# Substitutions in a minibinder against the ATP synthase epsilon chain

A lone tryptophan sits on a loop at the edge of this site on the ATP synthase epsilon chain, beside strands bearing both hydrophobic and acidic side chains. The binder was a helical protein of 63 residues. All structures and binding outcomes here were computed predictions, not measurements.

Target sequence: MKRAMAKSFKLEVITPERLFYEGEVEMVIVRTKLGYEGFMADHAWAVKLLDTGILRIKEAGAKDFKIASITGGFIDVADMVVVFTDAAEWPEEIDVERQKRKIKEAEERIKRAKQGTSELQLAQISLNKALNRMKVRSYYENRK

Starting binder: MTEEELLRIARRLLRRVAKVKGKSDDEGDAIFEEFRRLVKETSSDPKTGFSLFMDIVAERFYP

Co-folded model of the target and the binder:
């Protein structure tokens, strides 16, 4: 007697630069406006906007999740799942020193920006992106 | 990514979003044509075009 394997579905993660990921997965977790949400096989059809956050992928048959940084976009959930994001990076692709510089620069922009301006909003977005990348890198380093 | 690839992806996704939100393919296609015009008018790189696309989706389908 064999136990049923967990159902899987095809996932694509696409950026303007590349096809970031393609594979058979059991679960994908993304950050929407309502927080982190997980999607599994047979999930109801949906399209949702994404915030900057951590992408988590449990590949078919895998024990652990793969993680990446994504910076907004949306997820299209149907028979297969497609994540479209402005940018995506694997932990090993994240340059820590560059992100530290971006954080410092964004913090300075925030200090100088006037409330309610697009400059403040852009600076806050830049800060959130860099902090998210650092968080993803930190998880990778802590797995050692 | 080329402009052509961005537009192909945008067309696919607008049809999907329209369907999920109970709108017709024609409604999705109309919004796509609006996006296509905006992309051509602004001569944008793929990241700018993608950001514009996300704004349109949010405005039209997630008010």
């Amino acid at each position: 007697m064999k136990r049923a394997m967990a159902k899987s579905f095809k996932l694509e993660v696409i950026t303007p630069e590349r096809l970031f990921y393609e594979g058979e997965v059991e679960m994908v977790i993304v950050r929407t406006k309502l927080g982190y949400e997980g999607f599994m096989a047979d999930h109801a059809w949906a399209v949702k906007l994404l915030d900057t956050g951590i992408l988590r992928i449990k590949e078919a048959g895998a024990k652990d999740f793969k993680i990446a940084s994504i910076t907004g976009g949306f997820i299209d959930v149907a028979d297969m799942v497609v994540v479209f994001t402005d940018a995506a990076e694997w932990p090993e692709e994240i340059d820590v020193e560059r992100q530290k510089r971006k954080i410092k620069e964004a913090e300075e922009r925030i200090k100088r920006a006037k409330q309610g301006t697009s400059e403040l909003q852009l600076a806050q977005i830049s800060l959130n992106k860099a902090l998210n990348r650092m968080k993803v890198r930190s998880y990778y380093e802590n797995r050692k | 990514m080329t402009e052509e690839e961005l537009l192909r992806i945008a067309r696919r996704l607008l049809r999907r979003v329209a369907k999920v939100k109970g709108k017709s393919d024609d409604e999705g296609d109309a919004i796509f044509e609006e996006f296509r015009r905006l992309v051509k008018e602004t001569s944008s790189d793929p990241k700018t075009g993608f950001s514009l696309f996300m704004d349109i989706v949010a405005e039209r389908f997630y008010p």

In the starting model, binder helices 1 and 3 lay against the target's strands around V47, F74, D76 and F84, while the binder's N-terminus reached target P16. Each trial was compared with the parent sequence, the best design up to that point.

## Trial 1

Relative to the parent sequence, L13V+F50L+F53M was predicted to bind worse. L13 had packed on target F84, F50 on target P16 and F84 through D86, and F53 on target F74. The variant had no reliable docked arrangement, perhaps because shortening a leucine and removing two rings left this hydrophobic surface poorly covered.

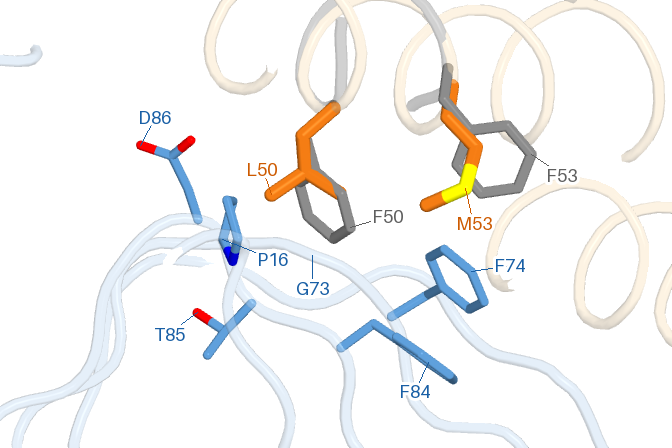
F50L+F53M on the parent's pose near target P16, F74 and F84, with old side chains gray, new ones orange and target residues blue. These views use one predicted model apiece and draw its polar contacts as dashes; the text follows the consensus of the predictions, so the two can differ.

## Trial 2

With I9Q+V20Q, the predicted affinity rose. On helix 1, Q9 still touched target F84. Q20 gave up valine's contact with target A46 but stayed against V47 and hydrogen-bonded to its backbone, which a valine side chain cannot do. Binder R12 also gained a salt bridge to target D76, so several changes may have contributed. Both substitutions were carried forward.

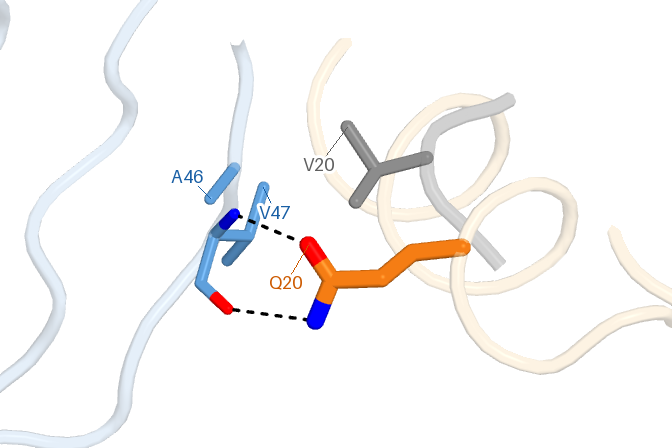
V20Q beside target A46 and V47.

## Trial 3

Once R16M+V17R was introduced, the binder became a much weaker one in the prediction, and could not be placed with confidence. R16 had formed a salt bridge with target D76 and a hydrogen bond to the V77 backbone, neither of which methionine could reproduce. Its neighbor V17 had rested on target V47, a hydrophobic spot that probably suited a charge poorly.

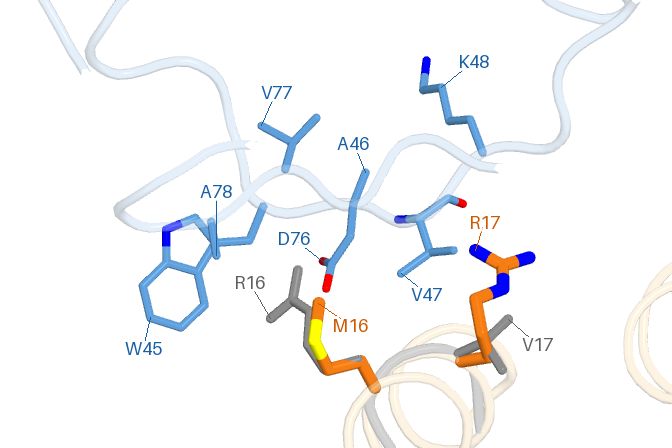
R16M+V17R on the parent's pose near target V47, D76 and V77.

## Trial 4

Against the parent sequence, K47N+F50H was expected to bind far worse. Both positions lay on helix 3 against target P16, and K47 had also paired with target E17. Asparagine lacks lysine's reach and charge, and histidine is more polar than phenylalanine. Either change could explain why no dependable pose emerged.

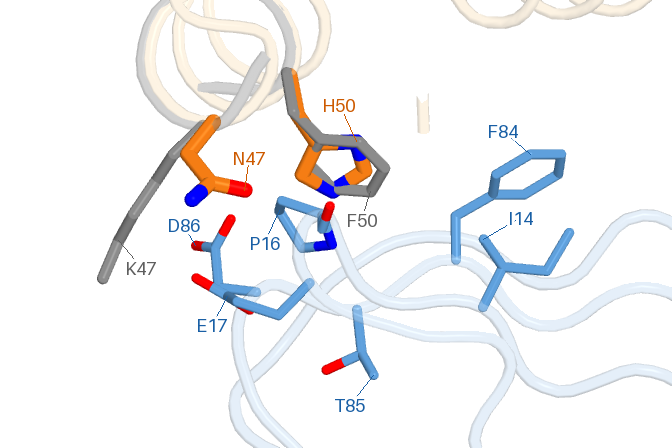
K47N+F50H on the parent's pose near target P16, E17 and F84.

## Trial 5

With M54L+I56F+Y62F, the computed affinity went up. L54 kept methionine's contacts with target F74 and D86, exchanging G73 for T85. Near the C-terminus, F62 lost tyrosine's hydrogen bond to the target V47 backbone but packed on F74 as well as L49. Position 56 had no lasting target contact in either form. Better hydrophobic packing around target F74 may have outweighed the lost bond, and all three substitutions were kept.

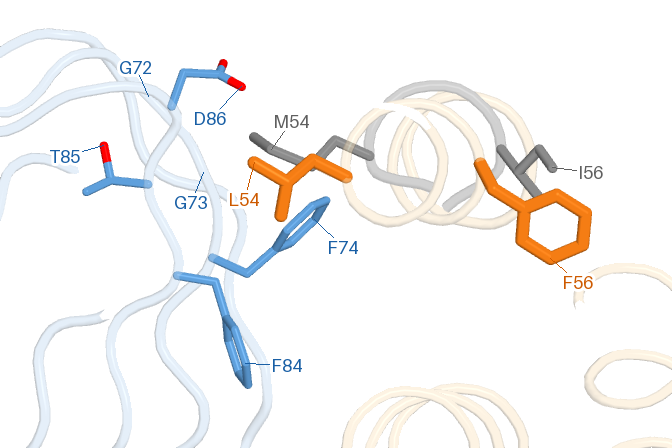
M54L+I56F with target F74, T85 and D86.

## Trial 6

Once S44D+D55P+V57M was introduced, the modelled binding weakened. Positions 44 and 55 made no consistent target contact, and M57 lay on target F74 as valine had. Binder F50 lost target I14 and T15, although M1 gained R18 and L19. Proline may have strained helix 3, since it cannot donate a backbone hydrogen bond.

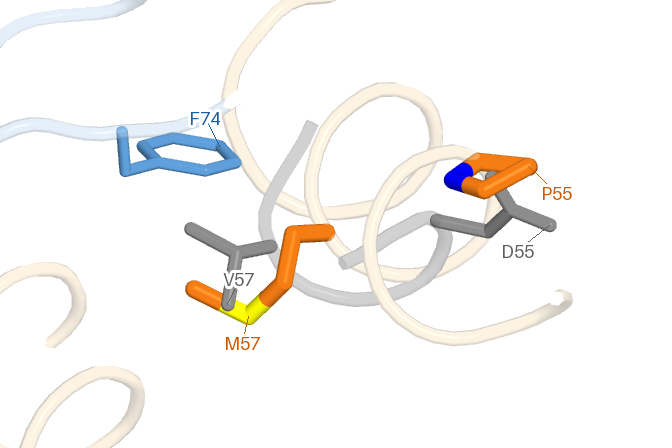
D55P+V57M with target F74.

## Trial 7

Compared with the parent sequence, S51T+V57M was predicted to bind less well. Position 51 only grazed target D86 before and after, and position 57 remained on target F74. The contacts did not explain the decline.

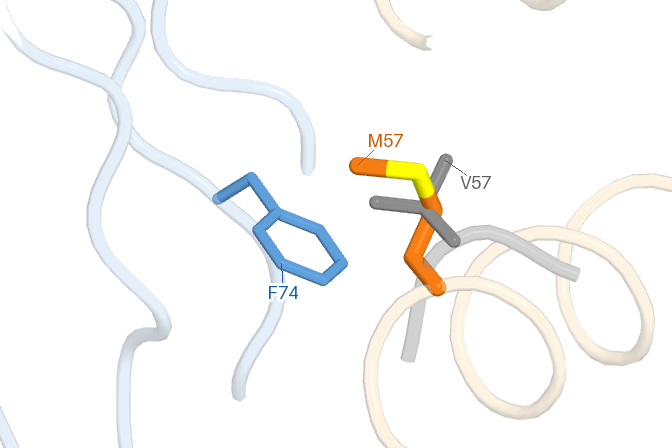
V57M against target F74.

## Trial 8

With R16A+V17M+L54F, the predicted affinity fell sharply. M17 reached target F74 in addition to V47, and F54 stayed on target F74 while moving from T85 and D86 toward L49 and G73. A16 lost all of arginine's contacts with target D76 and V77. Added hydrophobic bulk apparently could not make up for those polar bonds, though the larger residues may have carried their own cost.

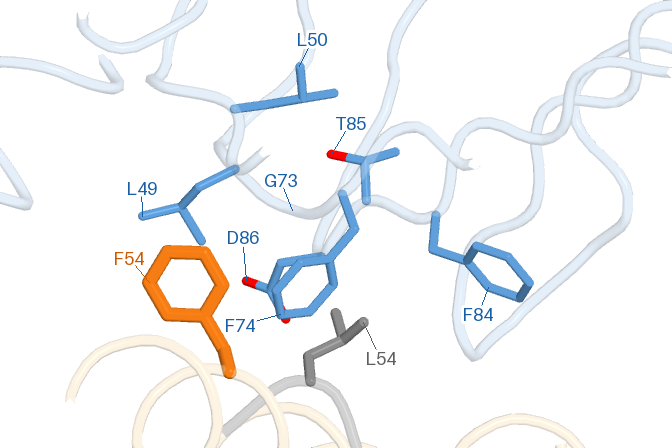
L54F among target L49, G73, F74, T85 and D86.

## Trial 9

Once V17I+V57M was introduced, the binder became weaker in the model. The larger side chains kept the same target partners, V47 and F74 respectively, while binder F50 lost target I14 and T15, and binder F53 lost target F84. V57M had now appeared in three declines, suggesting that methionine fitted less well than valine, although it was never tested alone.

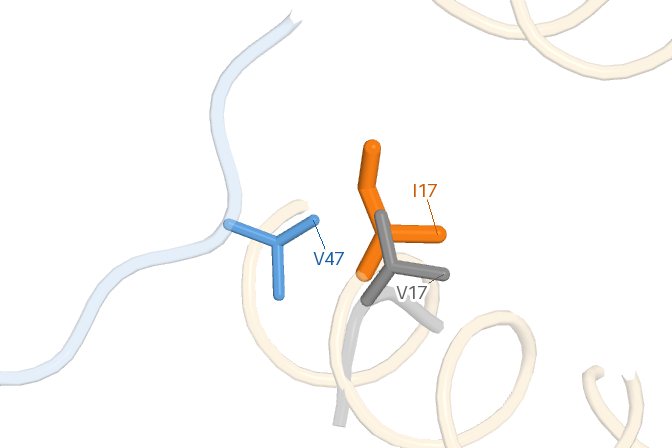
V17I against target V47.

## Trial 10

Relative to the parent sequence, R12L+L13N+Q20V was expected to bind much worse. R12 had only brushed target A78, and L12 made no stable contact. N13 kept target F84 but lost V47 and D76. V20 regained target A46 at the expense of the V47 backbone hydrogen bond, and binder R16 lost its bond to target V77. Helix 1 thus shed both packing and polar anchoring, a likely source of the drop.

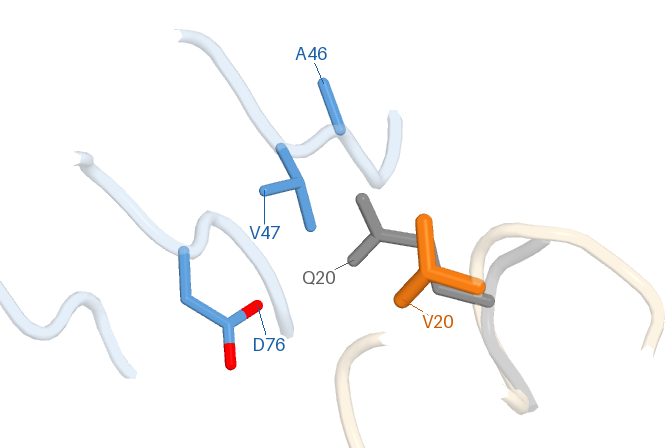
Q20V near target A46, V47 and D76, with the old binder laid onto the new pose.

## Trial 11

With R36Q+G49Q+S51T, the computed affinity increased. Position 36 on helix 2 and position 49 on helix 3 had no persistent target contact, and T51 skimmed target D86 as serine had. The contacts offered no explanation, but replacing glycine may have steadied helix 3. All three passed into the parent sequence, which made S51T a less likely cause of the decline in trial 7.

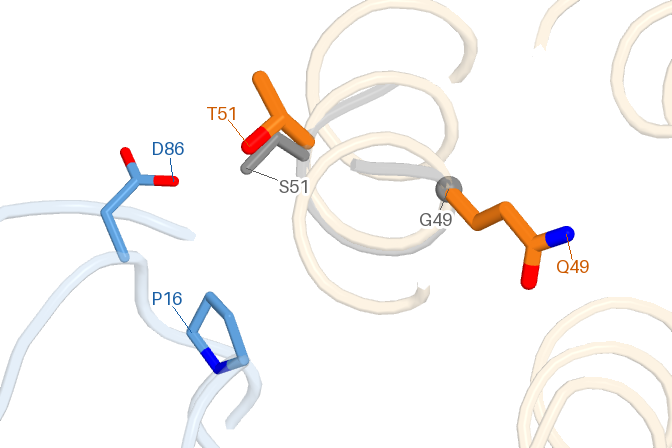
G49Q+S51T with target P16 and D86.

## Trial 12

Once V17S+V57L+A58D was introduced, the predicted binding became far weaker. S17 scarcely reached target V47, where valine had packed, while L57 remained on target F74. D58 brought a charge to the fringe of target L49 and F74, where alanine had lightly touched F74. Polar groups beside these hydrophobic residues plausibly paid for shedding water without finding a partner.

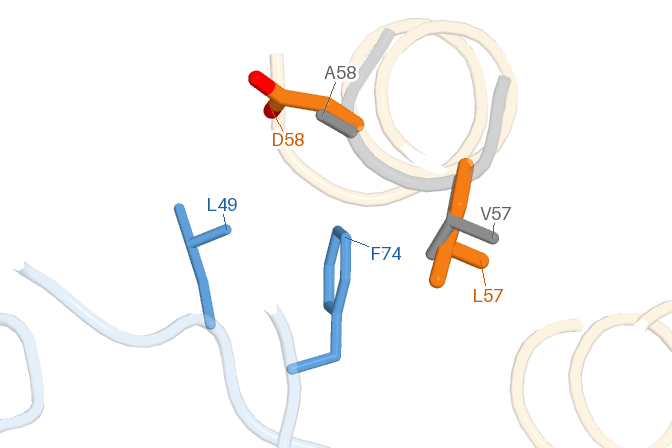
V57L+A58D beside target L49 and F74.

## Trial 13

Against the parent sequence, T42I+T48V was predicted to bind far better. Neither position, on helices 2 and 3 respectively, held a target contact before or after. However, binder M1 gained backbone hydrogen bonds with target P16 and E17 and packed on R18, while Q9, L13 and F50 each lost some packing. The more hydrophobic side chains may have firmed up the binder's fold, an indirect effect the contacts could not establish. Both were retained.

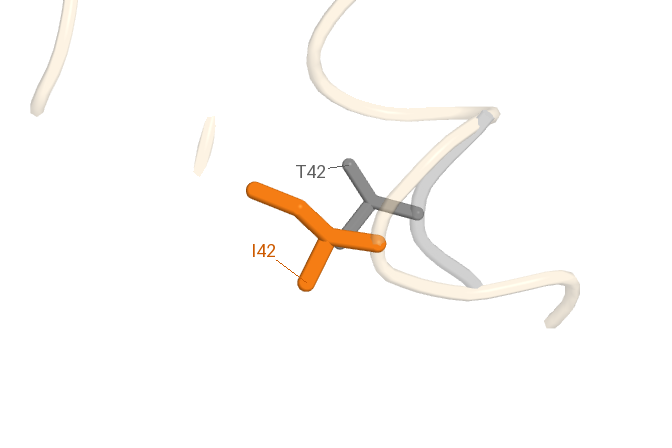
T42I with the old binder laid onto the new pose and no target residue close enough to draw.

## Trial 14

With L6V+L13A+K47R, the modelled affinity dropped steeply. On helix 1, V6 lost leucine's contact with target P16, though A13 still touched target F74 and F84. R47 stayed against target P16 and E17 but lacked lysine's salt bridge, despite keeping the charge. Binder M1 also lost its backbone bonds, so a looser hold on the target's P16 loop was a plausible cause.

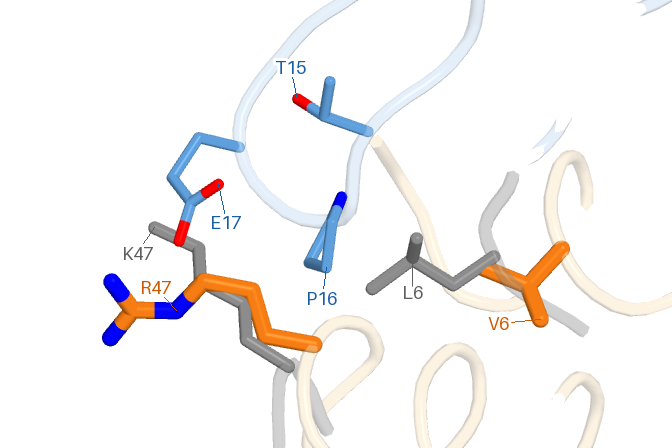
L6V+K47R around target T15, P16 and E17.

## Trial 15

Once R16L+V17W+Q20D was introduced, the binder was expected to be much weaker. The pose shifted: L16 and D20 lay on target W45, without the former bonds to D76, V77 and V47, and W17 had no lasting contact. Leucine cannot pair with an aspartate, and tryptophan may have been too large for valine's place on target V47.

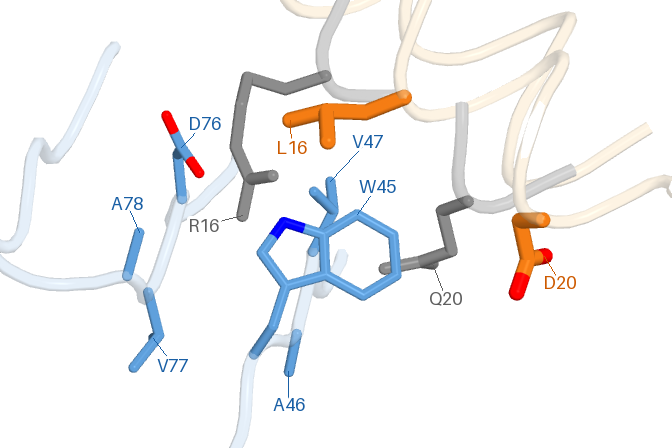
R16L+Q20D near target W45, V47, D76 and V77.

## Trial 16

Compared with the parent sequence, R12V+Q20V+F62L was predicted to bind far worse, and no trustworthy pose was found. By then R12 had formed a salt bridge with target E12, Q20 still bonded to the target V47 backbone, and F62 covered target L49 and F74. Removing both polar side chains and the ring probably weakened separate parts of the interface at once.

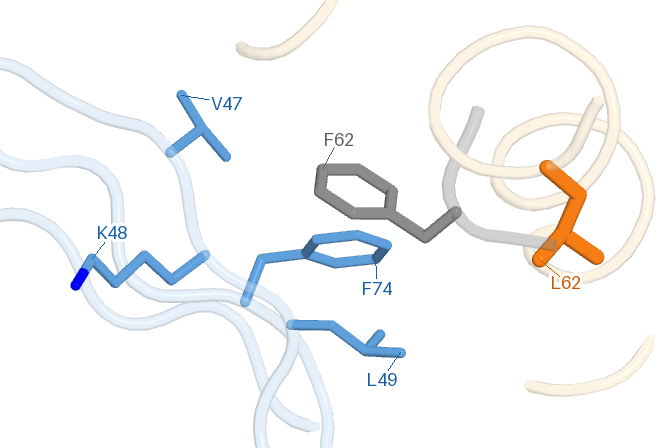
F62L on the parent's pose near target V47, L49 and F74.

## What the predictions favored

The best design came from trial 13 and carried I9Q+V20Q+R36Q+T42I+T48V+G49Q+S51T+M54L+I56F+Y62F. Its interface was modelled with confidence, and it was predicted to bind far better than the start.

Final binder: MTEEELLRQARRLLRRVAKQKGKSDDEGDAIFEEFQRLVKEISSDPKVQFTLFLDFVAERFFP

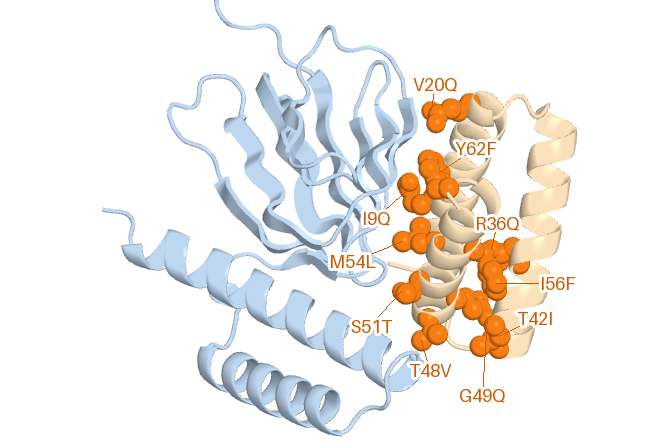
The final complex, with the target pale blue, the binder pale orange and side chains that differ from the start as orange spheres.

Because substitutions always came in groups, preferences at single positions remained inferences. The predictions favored a hydrophobic center: binder L13 and L54 on target F74 and F84, V57 on F74, F62 on L49 and F74, and a compact V17 on V47. Around it, they favored binder R16 for target D76 and the V77 backbone, Q20 for the V47 backbone, and R12 near E12. The target's P16 and E17 loop was best held by the binder's M1 backbone, hydrophobic L6, aromatic F50 and the lysine at 47. Away from the interface, hydrophobic residues at binder positions 42 and 48 accompanied the largest predicted gain.

The changes to avoid were those seen in predicted losses: replacing binder R16, K47 or F50, shrinking L13, reverting Q20 to valine, enlarging V17 or V57, placing polar groups at 17 or 58, and putting proline in helix 3.